Antibody variants against the N-terminal domain-containing protein of a phage tail fibre

An aspartate on a β-strand, hydrogen-bonded by both antibody chains, marks this site on the target, a phage tail fibre protein N-terminal domain-containing protein. The binder is an antibody Fv. All structures and binding effects here are computed, and none has been tested experimentally.

Target sequence: MANAVTTDIARQKMCKARAGDITLPTIVGMVFGDGGVGNDGTIIAPLSSDTALKNEVFRKDIENYVYPIPTTCRYSTTLLKNEAEGKNINEIGLIDSDGDLIAIKTFGNKYKDSDMEMVFQIDDEF

Starting Fv: VH: EVQLVESGGGLVKPGGSLRLSCAASGFAIDSKATHWVRQTPEKRLEWVATIFRPERVKYFPDSVKGRFTISRDNAKNSLYLQMNSLRAEDTAVYYCARVDDKIPNASWSLMSVWGQGTTVTVSS VL: DIVMTQTPLSLSVTPGQPASISCKSSQRLLGIRGRNSLNWYLQKPGQSPQLLIYYGSNRASGVPDRFSGSGSGTDFTLKISRVEAEDVGVYYCMQAFTSPLTFGGGTKVEIK

The two are predicted to dock like this:
Amino acid sequence: MANAVTTDIARQKMCKARAGDITLPTIVGMVFGDGGVGNDGTIIAPLSSDTALKNEVFRKDIENYVYPIPTTCRYSTTLLKNEAEGKNINEIGLIDSDGDLIAIKTFGNKYKDSDMEMVFQIDDEF
Amino acid sequence: EVQLVESGGGLVKPGGSLRLSCAASGFAIDSKATHWVRQTPEKRLEWVATIFRPERVKYFPDSVKGRFTISRDNAKNSLYLQMNSLRAEDTAVYYCARVDDKIPNASWSLMSVWGQGTTVTVSS
Amino acid sequence: DIVMTQTPLSLSVTPGQPASISCKSSQRLLGIRGRNSLNWYLQKPGQSPQLLIYYGSNRASGVPDRFSGSGSGTDFTLKISRVEAEDVGVYYCMQAFTSPLTFGGGTKVEIK
């Protein structure tokens, strides 16, 4: 089961951008972590007040996006065979050009074997 | 307007330690990721550290991991590189760098503002 | 790690002639909206590196239009349409796509 949140910072920026006080920064990267599952094996729900993953282990530029519906942008990137190898990926997030965490998703452990590529996706919902 | 000024370089023996400083002006040091990049005597450029907006998020290449640490002091608007267990191959000019705020939609890894550099020499 | 290979290692150019520098990456650097995470720097003698071209083809502020960047994916080129005396120095490409951030070995440009 996945847990996802849009951060308070993301909501604040959308509010200011609609008012015309800022230009909304674009999504530029994805962050990957292994702190999204607790010691008891439960998936930890992210908080809208979070400003970082629990334990970031890797970061990469966004490779693709699509609009599965008009109000959702789905961003994806691929961890190549030698990227984040040996890590249990269980949290990911979107980073904007200001360097702020915009969206967070936690899920069960995905072990990154050196023999595989893994595609990760996370939605920015409006 | 926007400036980065490194200091703290010098001569140190192998196994020694040194702390480099980078004073920022014209922007807040914690507003974007900031980096240390070194240039070897052979003129090769090598990235050596990044600290992100969340202070606990720090990246290093394997060549310095476990020996170097990066930090900042927001009150002093300064970036630091603590270098321990120094080796001859750490001899280099060390620069701090970041992205200029005027470049729209830039990723963390774009380095458009560089300091003048500070020289570290590791020799017996 | 992404390996960045620059050619040539050095280039001697008569003033006013064009120059071209190649940079090849060991993996694709193409991201969203056609953006290549490949940057070009010039280090003039006695100076720190300065950004010339970002994201493959965008000139940084204050960079003359005789500098242009092109290419996509794994193959990138920096061109100087007419080399001037102030263009001497070492040119570096850098991939900014993923950690560790890596630079090409440099191309020294001289006036003959």
């Amino acid at each position: 089961m996945a847990n996802a949140v849009t951060t308070d910072i993301a909501r604040q920026k959308m509010c200011k951008a609609r008012a015309g006080d800022i230009t909304l920064p674009t999504i530029v990267g994805m962050v990957f972590g292994d702190g999204g599952v607790g010691n008891d094996g439960t998936i930890i729900a992210p908080l809208s007040s979070d400003t970082a993953l629990k334990n970031e282990v890797f970061r990469k530029d966004i490779e693709n996006y699509v609009y599965p519906i008009p109000t959702t942008c789905r961003y994806s990137t691929t961890l190549l065979k030698n990227e984040a190898e040996g890590k249990n990926i269980n949290e990911i997030g979107l980073i904007d050009s200001d360097g702020d965490l915009i969206a967070i998703k936690t899920f069960g452990n995905k072990y990154k074997d050196s023999d595989m590529e893994m595609v990760f996706q996370i939605d920015d919902e409006f | 307007e926007v400036q980065l000024v490194e200091s703290g370089g010098g001569l140190v023996k192998p196994g020694g330690s040194l702390r480099l400083s980078c004073a920022a002006s014209g922007f807040a040091i914690d507003s974007k990721a900031t980096h240390w990049v070194r240039q070897t005597p052979e003129k090769r450029l090598e990235w050596v550290a990044t600290i992100f907006r969340p202070e606990r998020v720090k990246y290093f290449p394997d060549s310095v991991k476990g020996r170097f640490t990066i930090s900042r002091d927001n009150a002093k608007n300064s970036l630091y590189l603590q270098m321990n267990s120094l080796r001859a191959e750490d001899t280099a000019v060390y620069y701090c760098a970041r992205v200029d705020d005027k470049i729209p939609n830039a990723s963390w890894s774009l380095m458009s503002v560089w300091g003048q550099g500070t020289t570290v020499t590791v020799s017996s | 790690d992404i390996v960045m290979t620059q050619t040539p290692l050095s280039l001697s150019v008569t003033p006013g002639q064009p120059a071209s520098i190649s940079c090849k990456s060991s993996q694709r650097l193409l991201g969203i909206r056609g953006r290549n995470s490949l940057n070009w720097y010039l280090q003039k003698p006695g100076q720190s590196p300065q950004l010339l071209i970002y994201y493959g083809s965008n000139r940084a502020s204050g960079v003359p239009d005789r500098f242009s960047g092109s290419g996509s994916g794994t193959d990138f080129t920096l061109k100087i349409s007419r080399v001037e005396a102030e263009d001497v120095g070492v040119y570096y490409c850098m991939q900014a796509f993923t950690s560790p951030l890596t630079f090409g070995g440099g191309t020294k440009v001289e006036i003959k």

Numbering is sequential along each chain and follows no antibody scheme. The aspartate is target D61. Each variant is compared with the parent, meaning the best design so far.

Heavy-chain S31P replaces a CDR-H1 serine that only grazes target D98. Predicted affinity worsens, and the serine stays. Proline grazes D98 too, but heavy-chain R53 loses its hydrogen bond to the D98 backbone and its packing against target G99. The rigid ring may disturb the neighbouring loop.

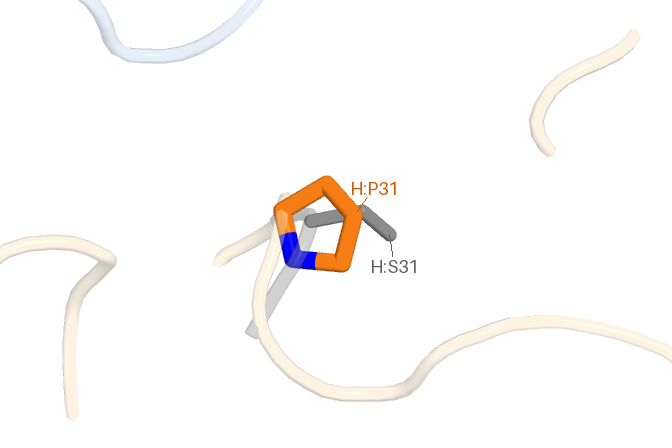
Heavy-chain S31P, with the old side chain gray and the new one orange; target residues, blue in these close-ups, are too distant to appear here. In every panel, a dashed line is a polar contact in that particular model; the discussion ignores those that don't recur across predictions.

Light-chain S37A removes a CDR-L1 hydroxyl that hydrogen-bonds to target D61. Calculations indicate little effect on complex formation, so the parent is unchanged. Alanine makes only marginal contact with D61, which suggests that this hydrogen bond contributes little.

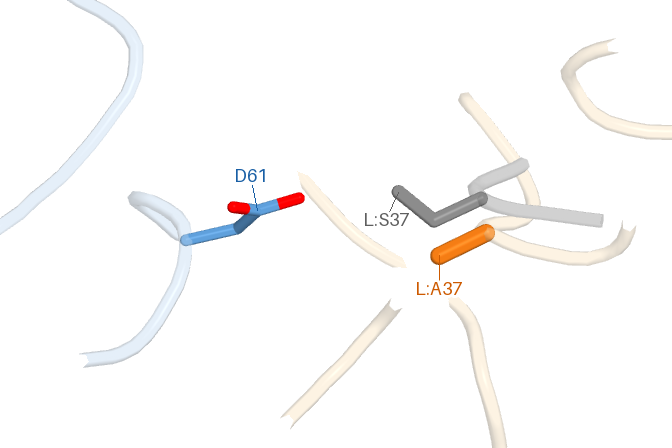
Light-chain S37A beside target D61.

Heavy-chain R53K changes a CDR-H2 arginine that bonds to the backbone of target D98, rests against G99 and forms a salt bridge with D100. With lysine, the binder is expected to attach more firmly, and this variant becomes the parent. Lysine keeps those interactions and adds packing against D100, although heavy-chain K32 loses its bond to the target S97 backbone. The smaller charged group may fit this acidic loop better.

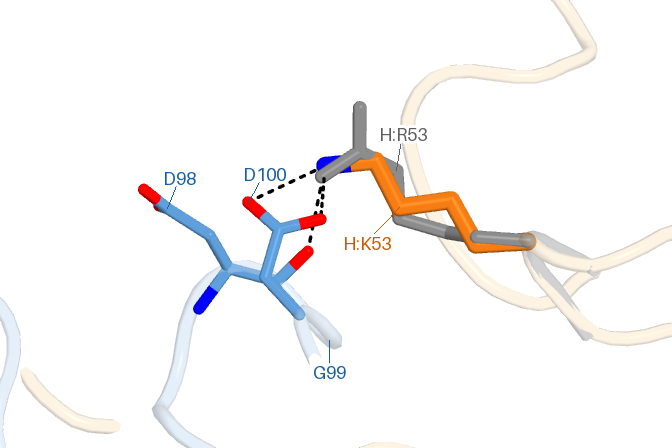
Heavy-chain R53K with target D98, G99 and D100.

Heavy-chain K53R restores arginine at that loop, while heavy-chain R56N replaces a CDR-H2 arginine bonded to the backbone of target L53. Modelled affinity falls sharply, and neither mutation is kept. R53 resumes its earlier contacts, and N56 has no stable partner on the target. The reversal presumably gives back the earlier gain, and asparagine's short reach probably adds to the loss.

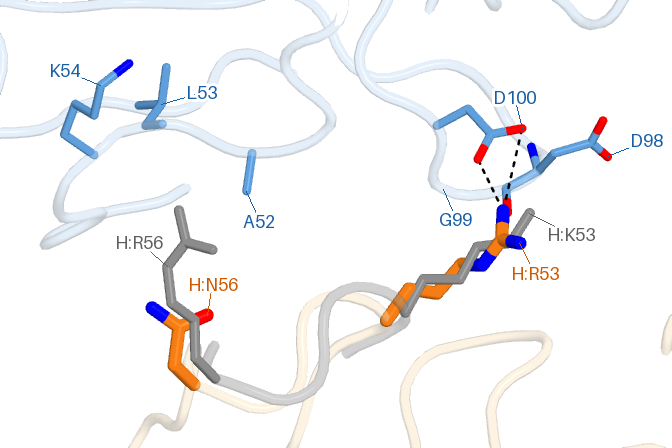
Heavy-chain K53R and R56N with target A52 to K54 and D98 to D100.

Light-chain S37H puts a ring in place of the serine bonded to target D61. The calculations disfavor this complex, so serine remains. Histidine also hydrogen-bonds to D61 and packs against it, so the contacts alone do not explain the decline. Since alanine is tolerated, bulk may be the problem.

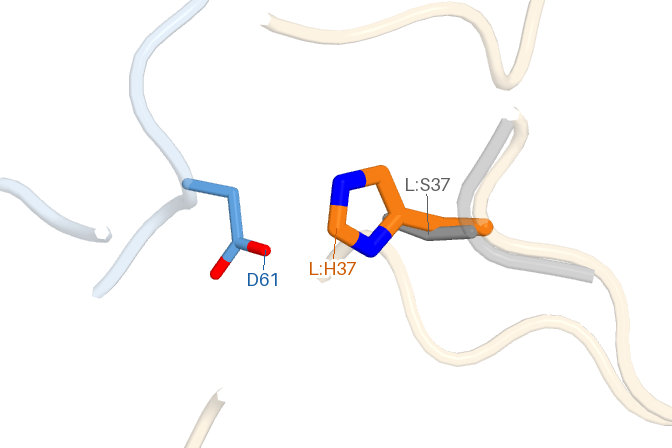
Light-chain S37H beside target D61.

Heavy-chain P54A is paired with light-chain F97R. The CDR-H2 proline rests on target A52, while the CDR-L3 phenylalanine lies against target K60, D61 and E63 and bonds to D61 backbone to backbone. Carrying both, the binder is predicted to hold about as firmly, and the parent stands. Alanine just brushes target T51 and A52. Arginine packs against E63 and forms a salt bridge with it, but sits near the like charge of K60. Gains and losses may cancel.

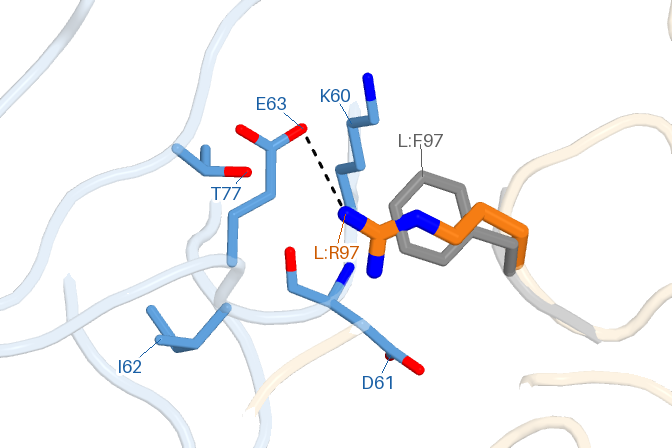
Light-chain F97R with target K60, D61, I62 and E63.

Heavy-chain P54N replaces the same proline on target A52, and light-chain G31R replaces a CDR-L1 glycine that skims target I62 and E63. Computed affinity drops, and both are discarded. Asparagine scarcely reaches A52, and arginine finds no lasting contact. Light-chain T98 gains a hydrogen bond to target E83, while heavy-chain R56 loses its bond to the target L53 backbone. Proline and glycine both shape loops, so either mutation could be responsible.

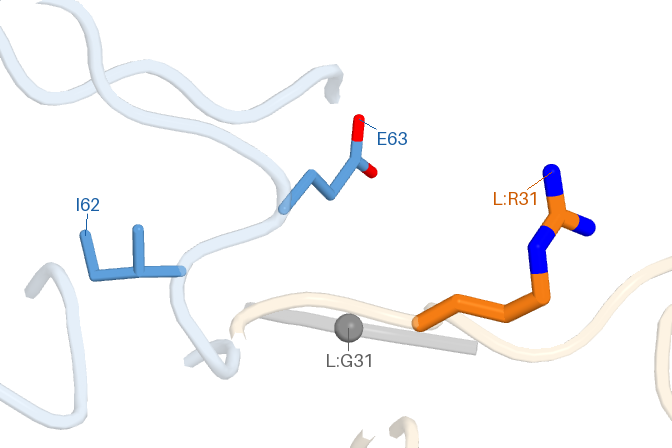
Light-chain G31R near target I62 and E63.

Light-chain A96G and T98Q both alter CDR-L3, where alanine lightly touches target D61 and threonine bonds to the backbone of target R59. Calculations indicate that the pair favors complex formation, and both enter the parent. Glycine remains marginal to D61, whereas glutamine lies against target F58 and K60 and hydrogen-bonds to K60 and E83. Light-chain S99 now bonds to the R59 backbone, while heavy-chain S107 loses its bond to D61. Glutamine's reach and glycine's flexibility may both help, but their shares cannot be separated.

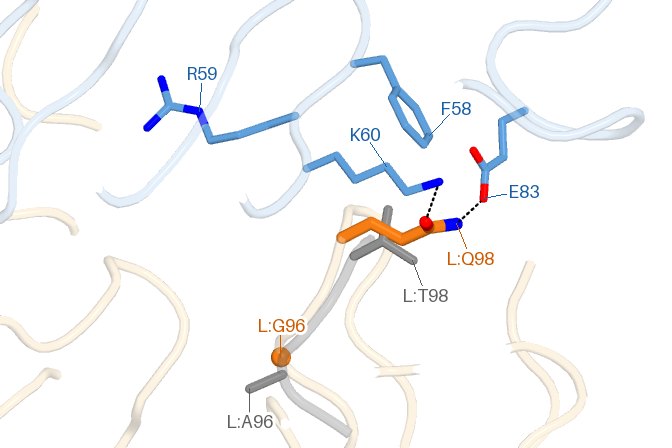
Light-chain T98Q and A96G with target F58, R59, K60 and E83.

Heavy-chain Y59H is combined with heavy-chain N105G. The CDR-H2 tyrosine packs against and hydrogen-bonds with target E56, F58 and R59, and the CDR-H3 asparagine does the same with target T26. The binder is expected to attach with similar firmness, and neither mutation is adopted. Histidine retains the E56 bond and packing against E56 and F58, while glycine only skims target V28 and S97. The lost contacts apparently matter little in this combination.

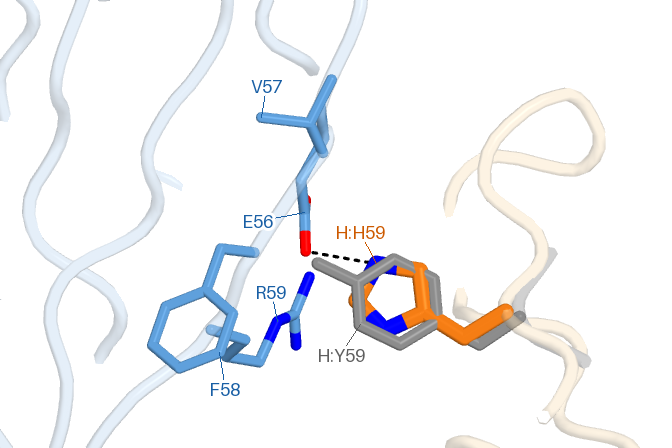
Heavy-chain Y59H with target E56, V57, F58 and R59.

Heavy-chain S112A changes a CDR-H3 serine with no persistent target contact. Predicted affinity is essentially maintained, and the parent is retained. Alanine likewise stays clear of the target, and new packing between heavy-chain K32 and target D98 seems to add little.

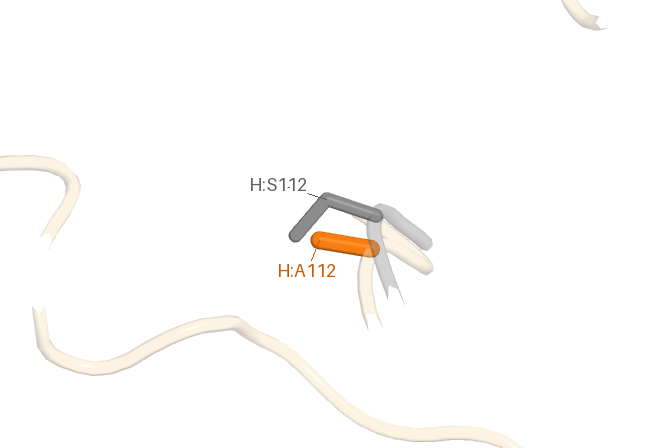
Heavy-chain S112A, with no target residue near enough to show.

Heavy-chain R56K changes the arginine that, in this parent, bonds to the backbones of target L53 and K54. The exchange is calculated to be roughly neutral and is not kept. Lysine preserves the L53 bond, which asparagine lacks, so a long, positive hydrogen-bond donor may suffice.

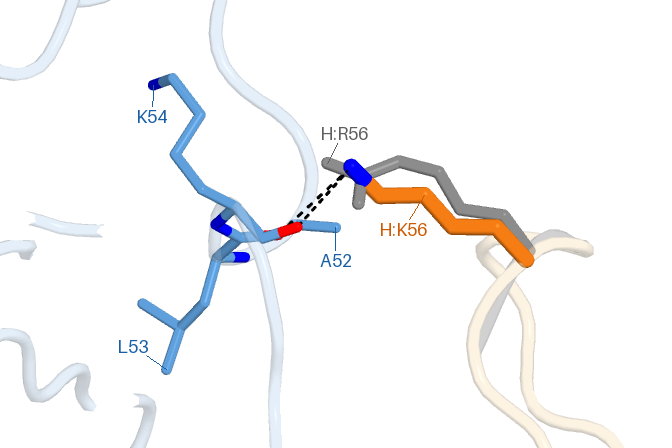
Heavy-chain R56K with target A52, L53 and K54.

Light-chain R33N shortens a CDR-L1 residue that lies against target Y65 and hydrogen-bonds to it. With asparagine, the modelled binder holds about equally well, and arginine stays. The hydrogen bond survives without the packing, suggesting that neither length nor charge is essential here.

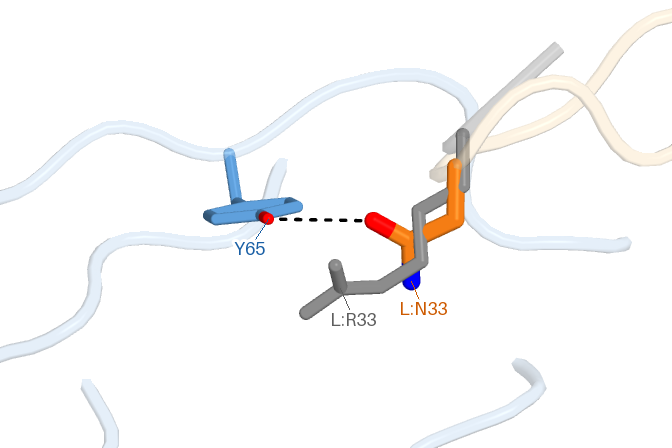
Light-chain R33N beside target Y65.

Heavy-chain P54L alone replaces the proline resting on target A52. Predicted affinity worsens greatly, and proline is retained. Leucine still packs against A52, but heavy-chain K53 loses its bond to the target D98 backbone. A larger side chain may displace this neighbour, consistent with the neutral variant containing alanine and the poorer one containing asparagine.

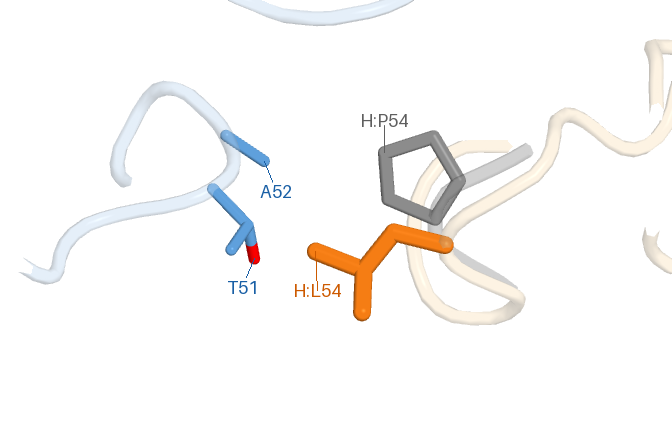
Heavy-chain P54L with target T51 and A52.

Light-chain P100L replaces a CDR-L3 proline that makes no sustained contact with the target. The calculations favor this complex, and the variant becomes the parent. Leucine does not engage the target either. Heavy-chain Y59 gains packing against target V57 but loses its packing and hydrogen bond with R59, and light-chain Q98 loses its bond to target E83. These shifts do not readily explain the gain, which may arise indirectly from loop shape.

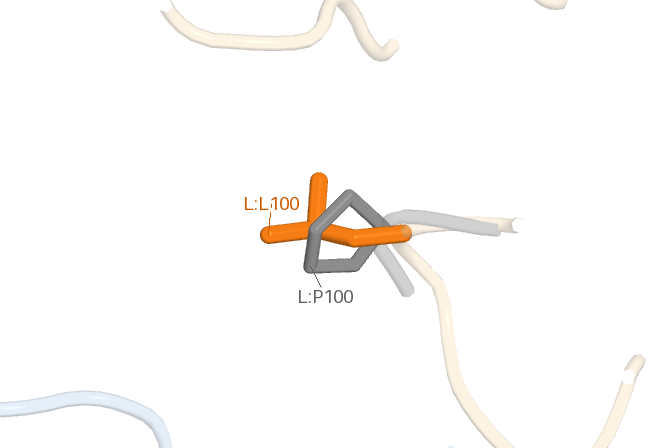
Light-chain P100L, with no target residue close enough to draw.

The best design overall carries heavy-chain R53K and light-chain A96G, T98Q and P100L. Its interface is modelled with confidence, and it is predicted to bind far better than the starting Fv.

Final Fv: VH: EVQLVESGGGLVKPGGSLRLSCAASGFAIDSKATHWVRQTPEKRLEWVATIFKPERVKYFPDSVKGRFTISRDNAKNSLYLQMNSLRAEDTAVYYCARVDDKIPNASWSLMSVWGQGTTVTVSS VL: DIVMTQTPLSLSVTPGQPASISCKSSQRLLGIRGRNSLNWYLQKPGQSPQLLIYYGSNRASGVPDRFSGSGSGTDFTLKISRVEAEDVGVYYCMQGFQSLLTFGGGTKVEIK

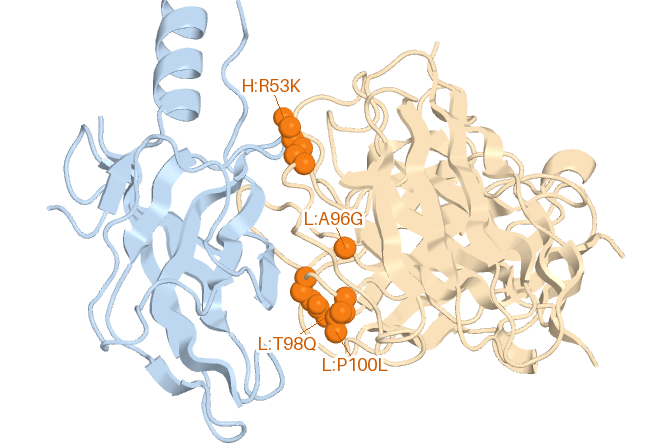
The final complex, with the target pale blue, the binder pale orange and side chains that differ from the start as orange spheres.

The predictions favor a binder that follows the target strands between V57 and Y65 while holding the nearby loops. Light-chain I32, F97 and S99 supply packing and backbone hydrogen bonds along the strands, joined by the aromatic heavy-chain residues F52, Y59 and W108. In CDR-L3, glutamine at 98 together with glycine at 96 is preferred, as is leucine over proline at 100. In the heavy chain, the predictions favor lysine at 53 for the acidic target loop from D98 to D100, a compact residue such as proline at 54, and arginine or lysine at 56 to reach the target L53 backbone.

They disfavor proline at heavy-chain 31, leucine at heavy-chain 54 and probably a short side chain at heavy-chain 56, each accompanied by a lost hydrogen bond to the target backbone. Beside target D61, they favor keeping light-chain 37 small, with serine or alanine preferred to histidine.